# Editing a minibinder against a Butyrivibrio adenylyltransferase/cytidyltransferase family protein

A phenylalanine, flanked by a methionine and a histidine in a loop, lay in the middle of this binding site, with helices bearing both hydrophobic and charged side chains around it. The target was an adenylyltransferase/cytidyltransferase family protein from an unclassified Butyrivibrio, possibly a single domain of it, and the binder was a 63-residue, three-helix miniprotein. All structures and binding effects described here were predicted by computer, and none was measured in an experiment.

Target sequence: MYKLGYTQGVYDMFHIGHLHIINNAAKRCEKLIVGVNSDSLVQQYKNKITVISQEDRAEIIRNLRSVNECVIVDTLDKVQLYEKYHFDAVFIGDDWKGDERWIQTEKDLKPYGVDVIYLPHTPNISSTLLRVEIPRRVDDI

Starting binder: DKITKYAEEFLSILKELGKKSKTALKLLLKTYEKYKELVSDEDEKVVVTIMMEAIEEILKENQ

Predicted starting complex, target first:
């Protein structure tokens, strides 16, 4: 049981997979901060525009029962985020396990005593309801 | 089955969200409305439409 957990995403089209990660993270920490990628961060990284604004996306997330704090963030750099929020663990879907950037993130956070925890992921709502496989990793988090 | 369980779980969360913040649930509805206009996959459009109808029913019940 961690004192303070962190998870991050775009959350442009909120679905059951997002909810499962957030709820599973909340089960493993006393308090959970959720970072919502800013509009500029999404545009910079994915070269696309979100369907709803960062403020609207944050409004949805901050009202979920499992979320203790919701922040809009401008970086994917988890060390920079740690320096501001001092979380004890970062939670991410296990579809990212083995990814080179996340392996490096584990190494970068280790000196600060911060664990990266890979949680079981659920396919997006489309693939779950229609029994089709749609790639889940369309956004960096 | 697994699909029925996920649908029931998500519907329950949508109802809880609507009780806590009608504004947040209305924003989610707008998200699906906009997303429906952007998707080209007919199966995905069906899923989005089903989600929109579920949210609309919850909002009607909560008036």
């Amino acid at each position: 049981m961690y004192k303070l957990g962190y998870t991050q995403g775009v959350y442009d089209m909120f679905h059951i997979g997002h909810l499962h990660i957030i709820n599973n993270a909340a089960k493993r920490c006393e308090k959970l901060i959720v970072g919502v990628n800013s509009d500029s961060l999404v545009q910079q990284y994915k070269n696309k525009i979100t369907v709803i604004s960062q403020e609207d996306r944050a409004e949805i997330i901050r009202n979920l029962r499992s979320v203790n704090e919701c922040v809009i963030v401008d970086t994917l750099d988890k060390v920079q985020l740690y320096e501001k929020y001092h979380f004890d663990a970062v939670f991410i879907g296990d579809d990212w396990k083995g990814d080179e950037r996340w392996i490096q993130t584990e190494k970068d956070l280790k000196p600060y005593g911060v664990d990266v925890i890979y949680l079981p992921h659920t396919p997006n709502i489309s693939s779950t309801l229609l029994r089709v496989e749609i790639p889940r990793r369309v956004d960096d988090i | 089955d697994k699909i029925t369980k996920y649908a029931e779980e998500f519907l329950s969360i949508l109802k809880e969200l609507g009780k806590k913040s009608k504004t947040a649930l209305k924003l989610l509805l707008k998200t699906y409305e906009k997303y429906k206009e952007l998707v080209s996959d007919e199966d995905e459009k069906v899923v989005v439409t089903i989600m929109m109808e579920a949210i609309e029913e919850i909002l009607k019940e909560n008036q």

The binder's first helix lay against that phenylalanine, target F14, and against target I16, L19, H20 and N63. Its second helix met target M13, V51, I52 and a helix carrying D56, E59 and I60, while its third reached target L129 and L130. Each variant was compared with the template, meaning the best design up to that point.

## S21V/L27Y

S21V/L27Y ranked far lower than the starting design. Binder S21, in the loop between the first two helices, had touched target N63, and binder L27, on the second helix, had rested against target D56, E59 and I60. The variant could not be placed reliably on the target. Either a branched side chain in the loop or a bulky ring on the helix might have been responsible.

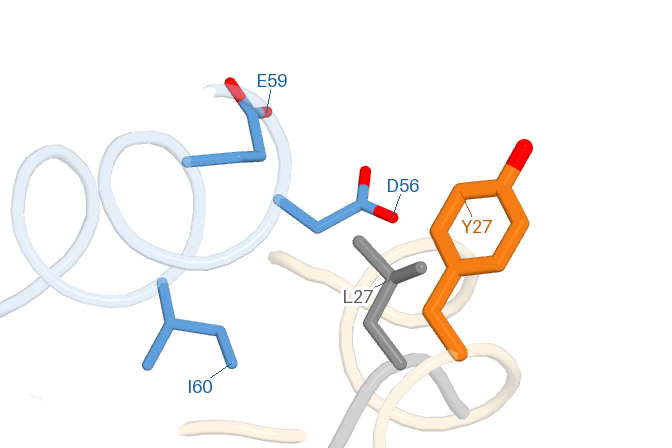
L27Y beside target D56, E59 and I60, with the old side chain gray, the new one orange and target residues blue. In every panel, a dashed line is a polar contact in that particular model; some don't hold up in repeat predictions, and the text doesn't count them.

## I3F/T23K

I3F/T23K ranked higher and became the template. On the first helix, binder I3 had touched target T128 and L129, whereas F3 made no consistent contact. On the second, T23 had lacked a steady partner, but K23 lay against target E59, and binder L27 also gained target I52. A lysine beside a glutamate plausibly offered favorable charge, although no salt bridge appeared and neither edit was tested alone.

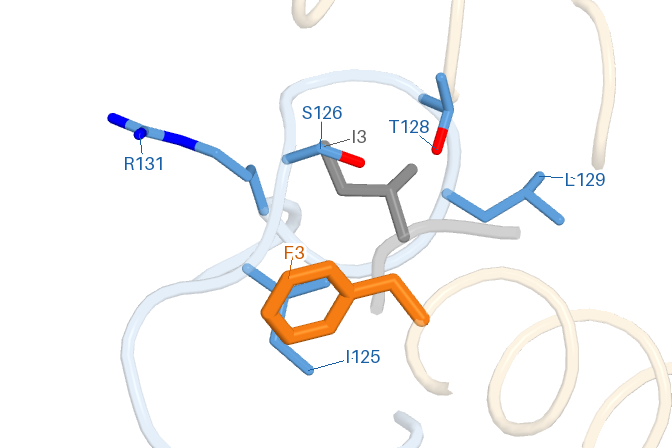
I3F with target I125, S126, T128, L129 and R131.

## E16I/V47E

The pair E16I/V47E was predicted to be harmful and was dropped. Binder E16, on the first helix, had formed a salt bridge with target R65; isoleucine still touched the arginine but could not pair with its charge. On the third helix, V47E exchanged contact with target L129 for contact with T128, including a hydrogen bond to its backbone. Binder F3 gained target S127, while binder L27 and K30 lost target I52. The new hydrogen bond may have been poor compensation for the lost charge pair and hydrophobic packing.

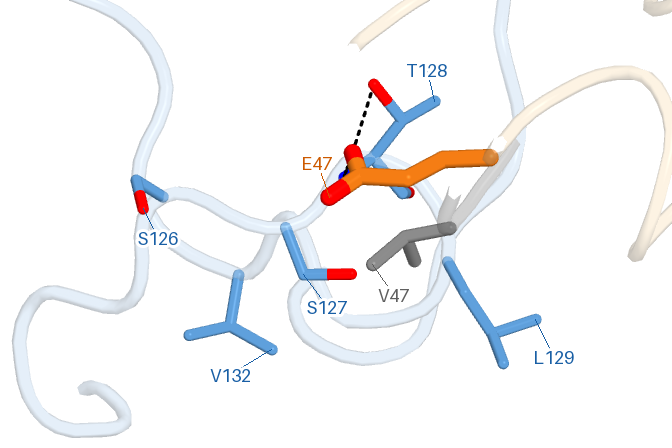
V47E with target S126, S127, T128, L129 and V132.

## L17I/K23I

With L17I/K23I, the design ranked far lower, and the template stayed. Binder L17, on the first helix, had lain against target N63, and K23 against target E59; afterwards the binding arrangement was uncertain. Isoleucine branches close to the backbone and suits helices less well than leucine or lysine, and at position 23 it also removed a positive charge. Either edit could have caused the loss.

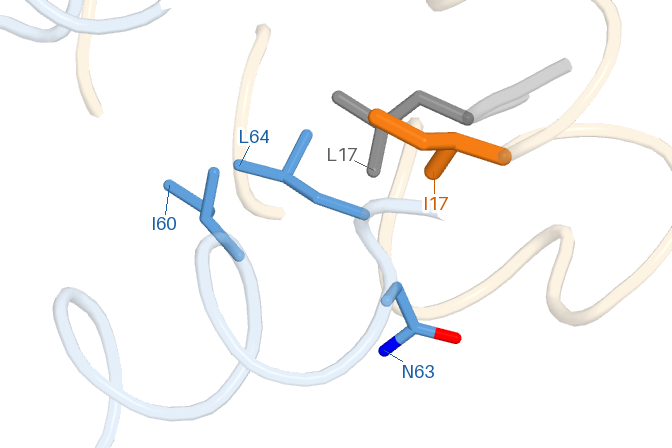
L17I with target I60, N63 and L64.

## F10L/S21I

F10L/S21I ranked far below the template and was discarded. Binder F10, on the first helix, had spanned target F14, H15, I16 and L19. In this template, S21 hydrogen-bonded to target E59 as well as touching N63. No dependable complex emerged, perhaps because leucine covered less surface than the ring, or because isoleucine lacked serine's hydroxyl.

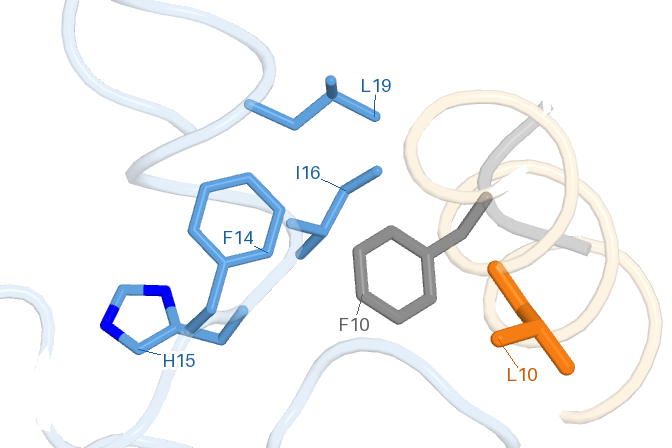
F10L with target F14, H15, I16 and L19, the variant laid onto the earlier design's pose.

## A24G

A24G alone was predicted to be very harmful and was not kept. The methyl group of binder A24, on the second helix, had sat against target E59 and I60, and without it the binder's position was unresolved. Glycine probably left a gap in a close fit and may also have loosened the helix.

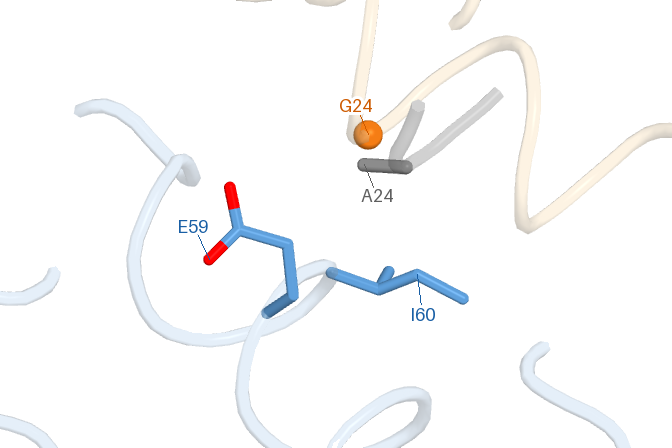
A24G beside target E59 and I60.

## L27M

L27M also ranked far lower, leaving the template unchanged. Binder L27 had fitted among target I52, D56, E59 and I60, but the methionine variant found no convincing placement. Methionine is hydrophobic and similar in size, yet unbranched and more flexible, which suggested that leucine's shape mattered here.

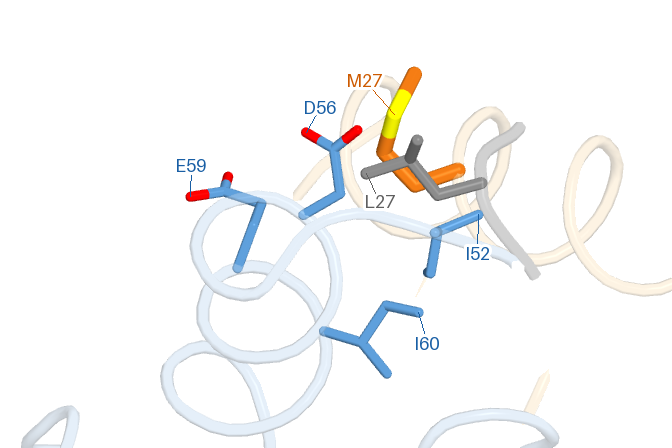
L27M among target I52, D56, E59 and I60.

## L27F

The edit L27F was predicted to be strongly harmful and was set aside. Leucine's fit against target I52 and I60 gave way to a complex too uncertain to interpret. A flat, rigid ring presumably matched this space poorly, again pointing to shape over simple hydrophobicity.

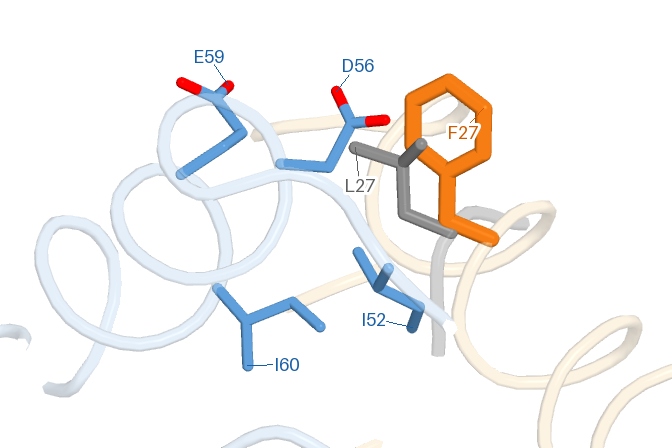
L27F among target I52, D56, E59 and I60.

## A24M

A24M ranked far lower, so alanine stayed. Where binder A24 had nestled against target E59 and I60, methionine yielded no trustworthy arrangement. The longer side chain probably lacked room. Together with the glycine result, this suggested a space suited to about one methyl group.

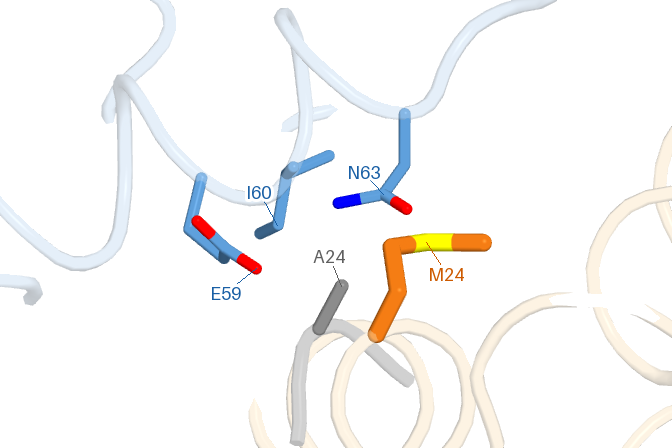
A24M with target E59, I60 and N63.

## Y35Q

Y35Q was predicted to be helpful and was carried into the template. Binder Y35, on the second helix, had touched target M13 and I134. Glutamine kept only M13, and binder K30 lost target I52. A slimmer polar side chain may have sat more easily here, but the contacts themselves did not explain the gain.

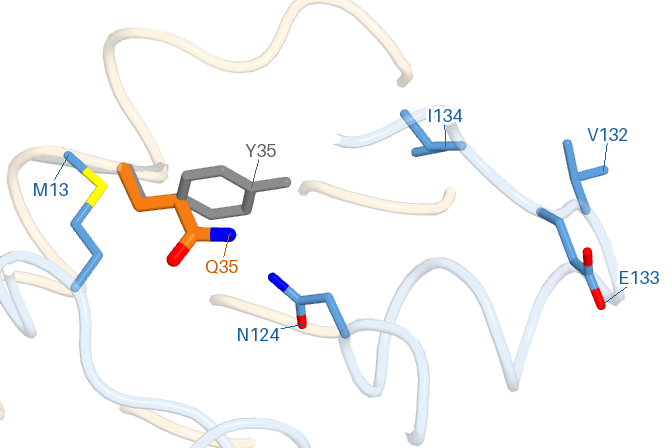
Y35Q with target M13, N124, V132, E133 and I134.

## S21G/D41E

Combining S21G with D41E gave a variant that ranked far lower and was abandoned. Glycine removed the binder hydroxyl that had bonded to target E59, while D41, in a binder loop, had no regular target partner. The resulting complex was poorly defined. Losing serine seemed the likelier cause, though D41E could have disturbed the binder's own fold.

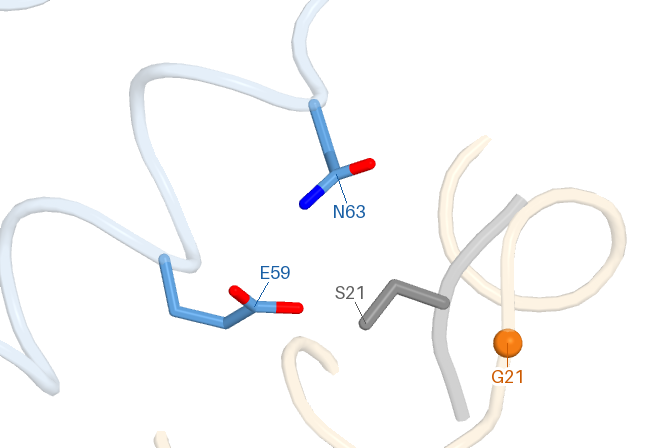
S21G beside target E59 and N63, the variant laid onto the earlier design's pose.

## S21E

On its own, S21E ranked far below the template and was not adopted. Binder S21 had bonded to target E59 and touched N63; with glutamate, no clear binding mode remained. Repulsion from E59 was plausible, but every replacement tried here had also removed the small hydroxyl side chain, a possible common cause.

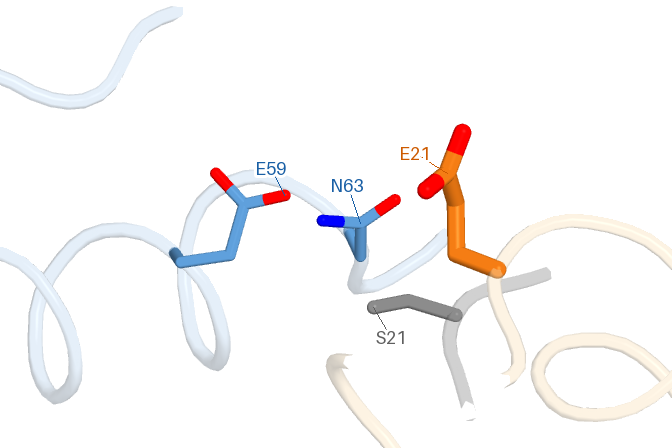
S21E beside target E59 and N63.

## I13V

I13V ranked higher, and the template took on the valine. This residue of the binder's first helix touched target L19 both before and after the edit. Valine kept a branched hydrophobic surface with one carbon fewer, which may have eased the fit, but the unchanged contacts offered no clear explanation.

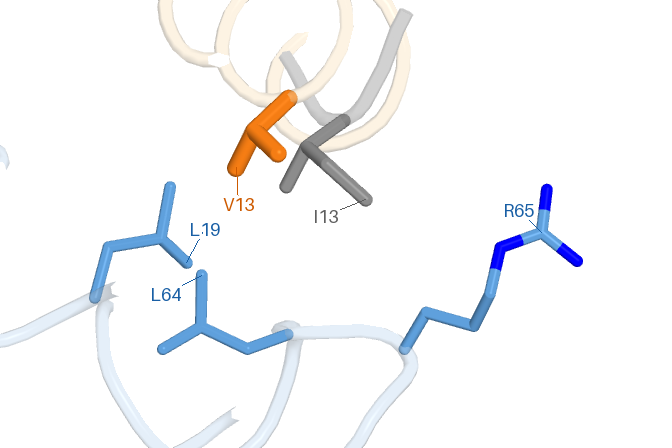
I13V with target L19, L64 and R65.

## L27Y/K34M

L27Y/K34M was predicted to be very harmful, and neither edit was retained. Binder Y27 hydrogen-bonded to target D56 and still touched E59, but lost leucine's contacts with target I52 and I60. Farther along the second helix, M34 touched target V51 just as K34 had, and binder K30 regained target I52. The lost hydrophobic fit at position 27 seemed the likelier cause, consistent with its other replacements, although K34M was never isolated.

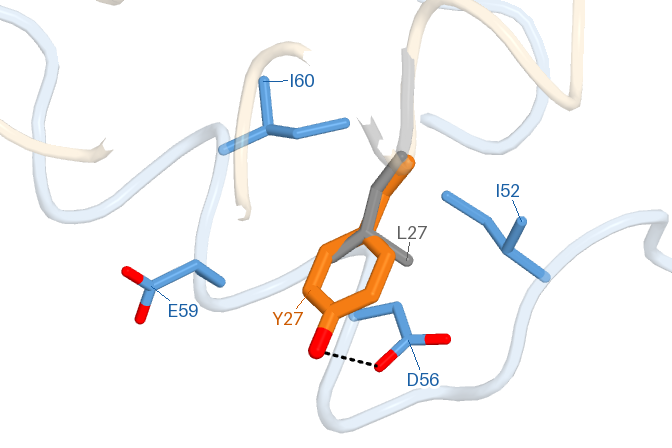
L27Y among target I52, D56, E59 and I60.

## E9M

E9M ranked lower and was not carried forward. Binder E9, on the first helix, had rested on target I16 and hydrogen-bonded to H20. Methionine kept I16 and added target L19 but lost the hydrogen bond; the binder shifted, and its F10 lost target F14. The polar link to H20 may have helped hold this helix in position.

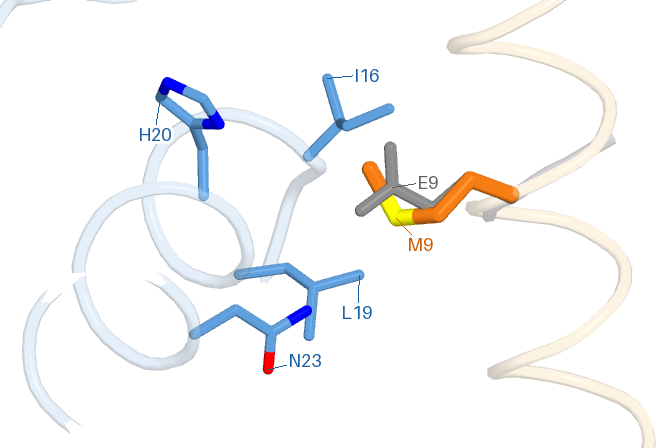
E9M with target I16, L19, H20 and N23.

## E9H

E9H was likewise predicted to be harmful, so glutamate remained. The histidine only grazed target L19 and N23, reproducing neither the I16 contact nor the bond to H20. The binder shifted again: its Y6 lost target H20 and gained I125, and its V47 gained target T128. Polarity alone seemed insufficient without glutamate's reach and charge.

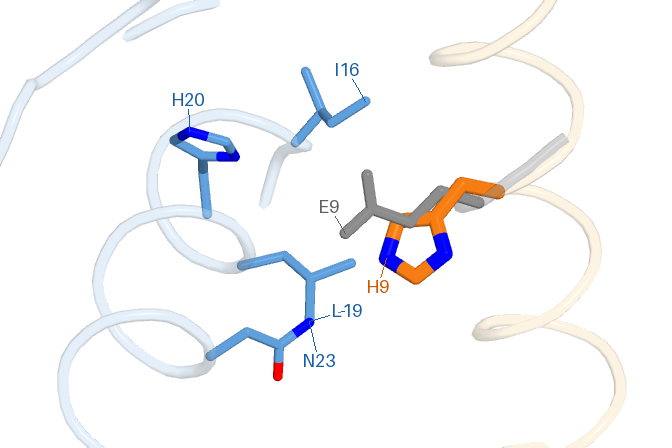
E9H with target I16, L19, H20 and N23.

## The final design

The best design carried I3F/I13V/T23K/Y35Q. It ranked far higher than the start, and its interface was predicted with confidence. In this complex, binder F3 did touch target T128.

Final binder: DKFTKYAEEFLSVLKELGKKSKKALKLLLKTYEKQKELVSDEDEKVVVTIMMEAIEEILKENQ

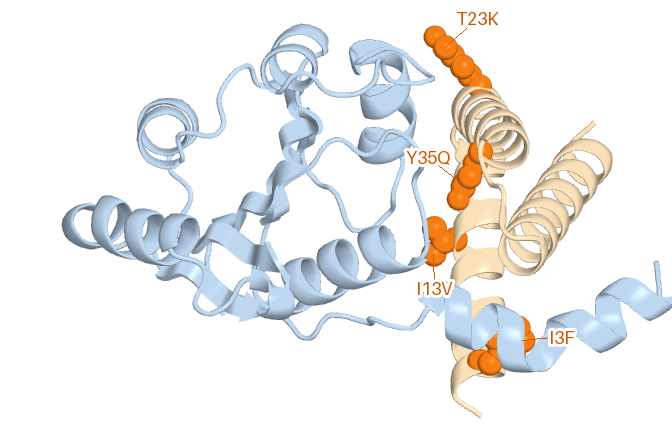
The final complex, with the target pale blue, the binder pale orange and the side chains that differ from the start shown as orange spheres.

## What the target wanted from a binder

The predictions most clearly favored a close fit around target E59 and I60: a small hydroxyl at binder position 21, alanine at 24 and leucine at 27, which also reached target I52. Lysine at 23 complemented this acidic surface, though its support came only from paired edits.

Along the binder's first helix, they favored glutamate at 9 for target H20 and valine over isoleucine at 13 for target L19. Paired edits gave weaker support to an aromatic ring at 10 against target F14 through L19, glutamate at 16 for target R65, leucine at 17 for target N63 and, on the third helix, a small hydrophobic residue at 47 near target L130. Glutamine was preferred to tyrosine at 35, beside target M13. Binder Y6, K20, L28, T31 and Y32 also contacted the target but were never varied.

The changes to avoid, by these predictions, were replacing S21, shrinking or enlarging A24, putting methionine or a ring at 27, and giving up the hydrogen bond from binder E9. New contacts did not by themselves raise a variant's rank, and both successful single edits made a side chain smaller.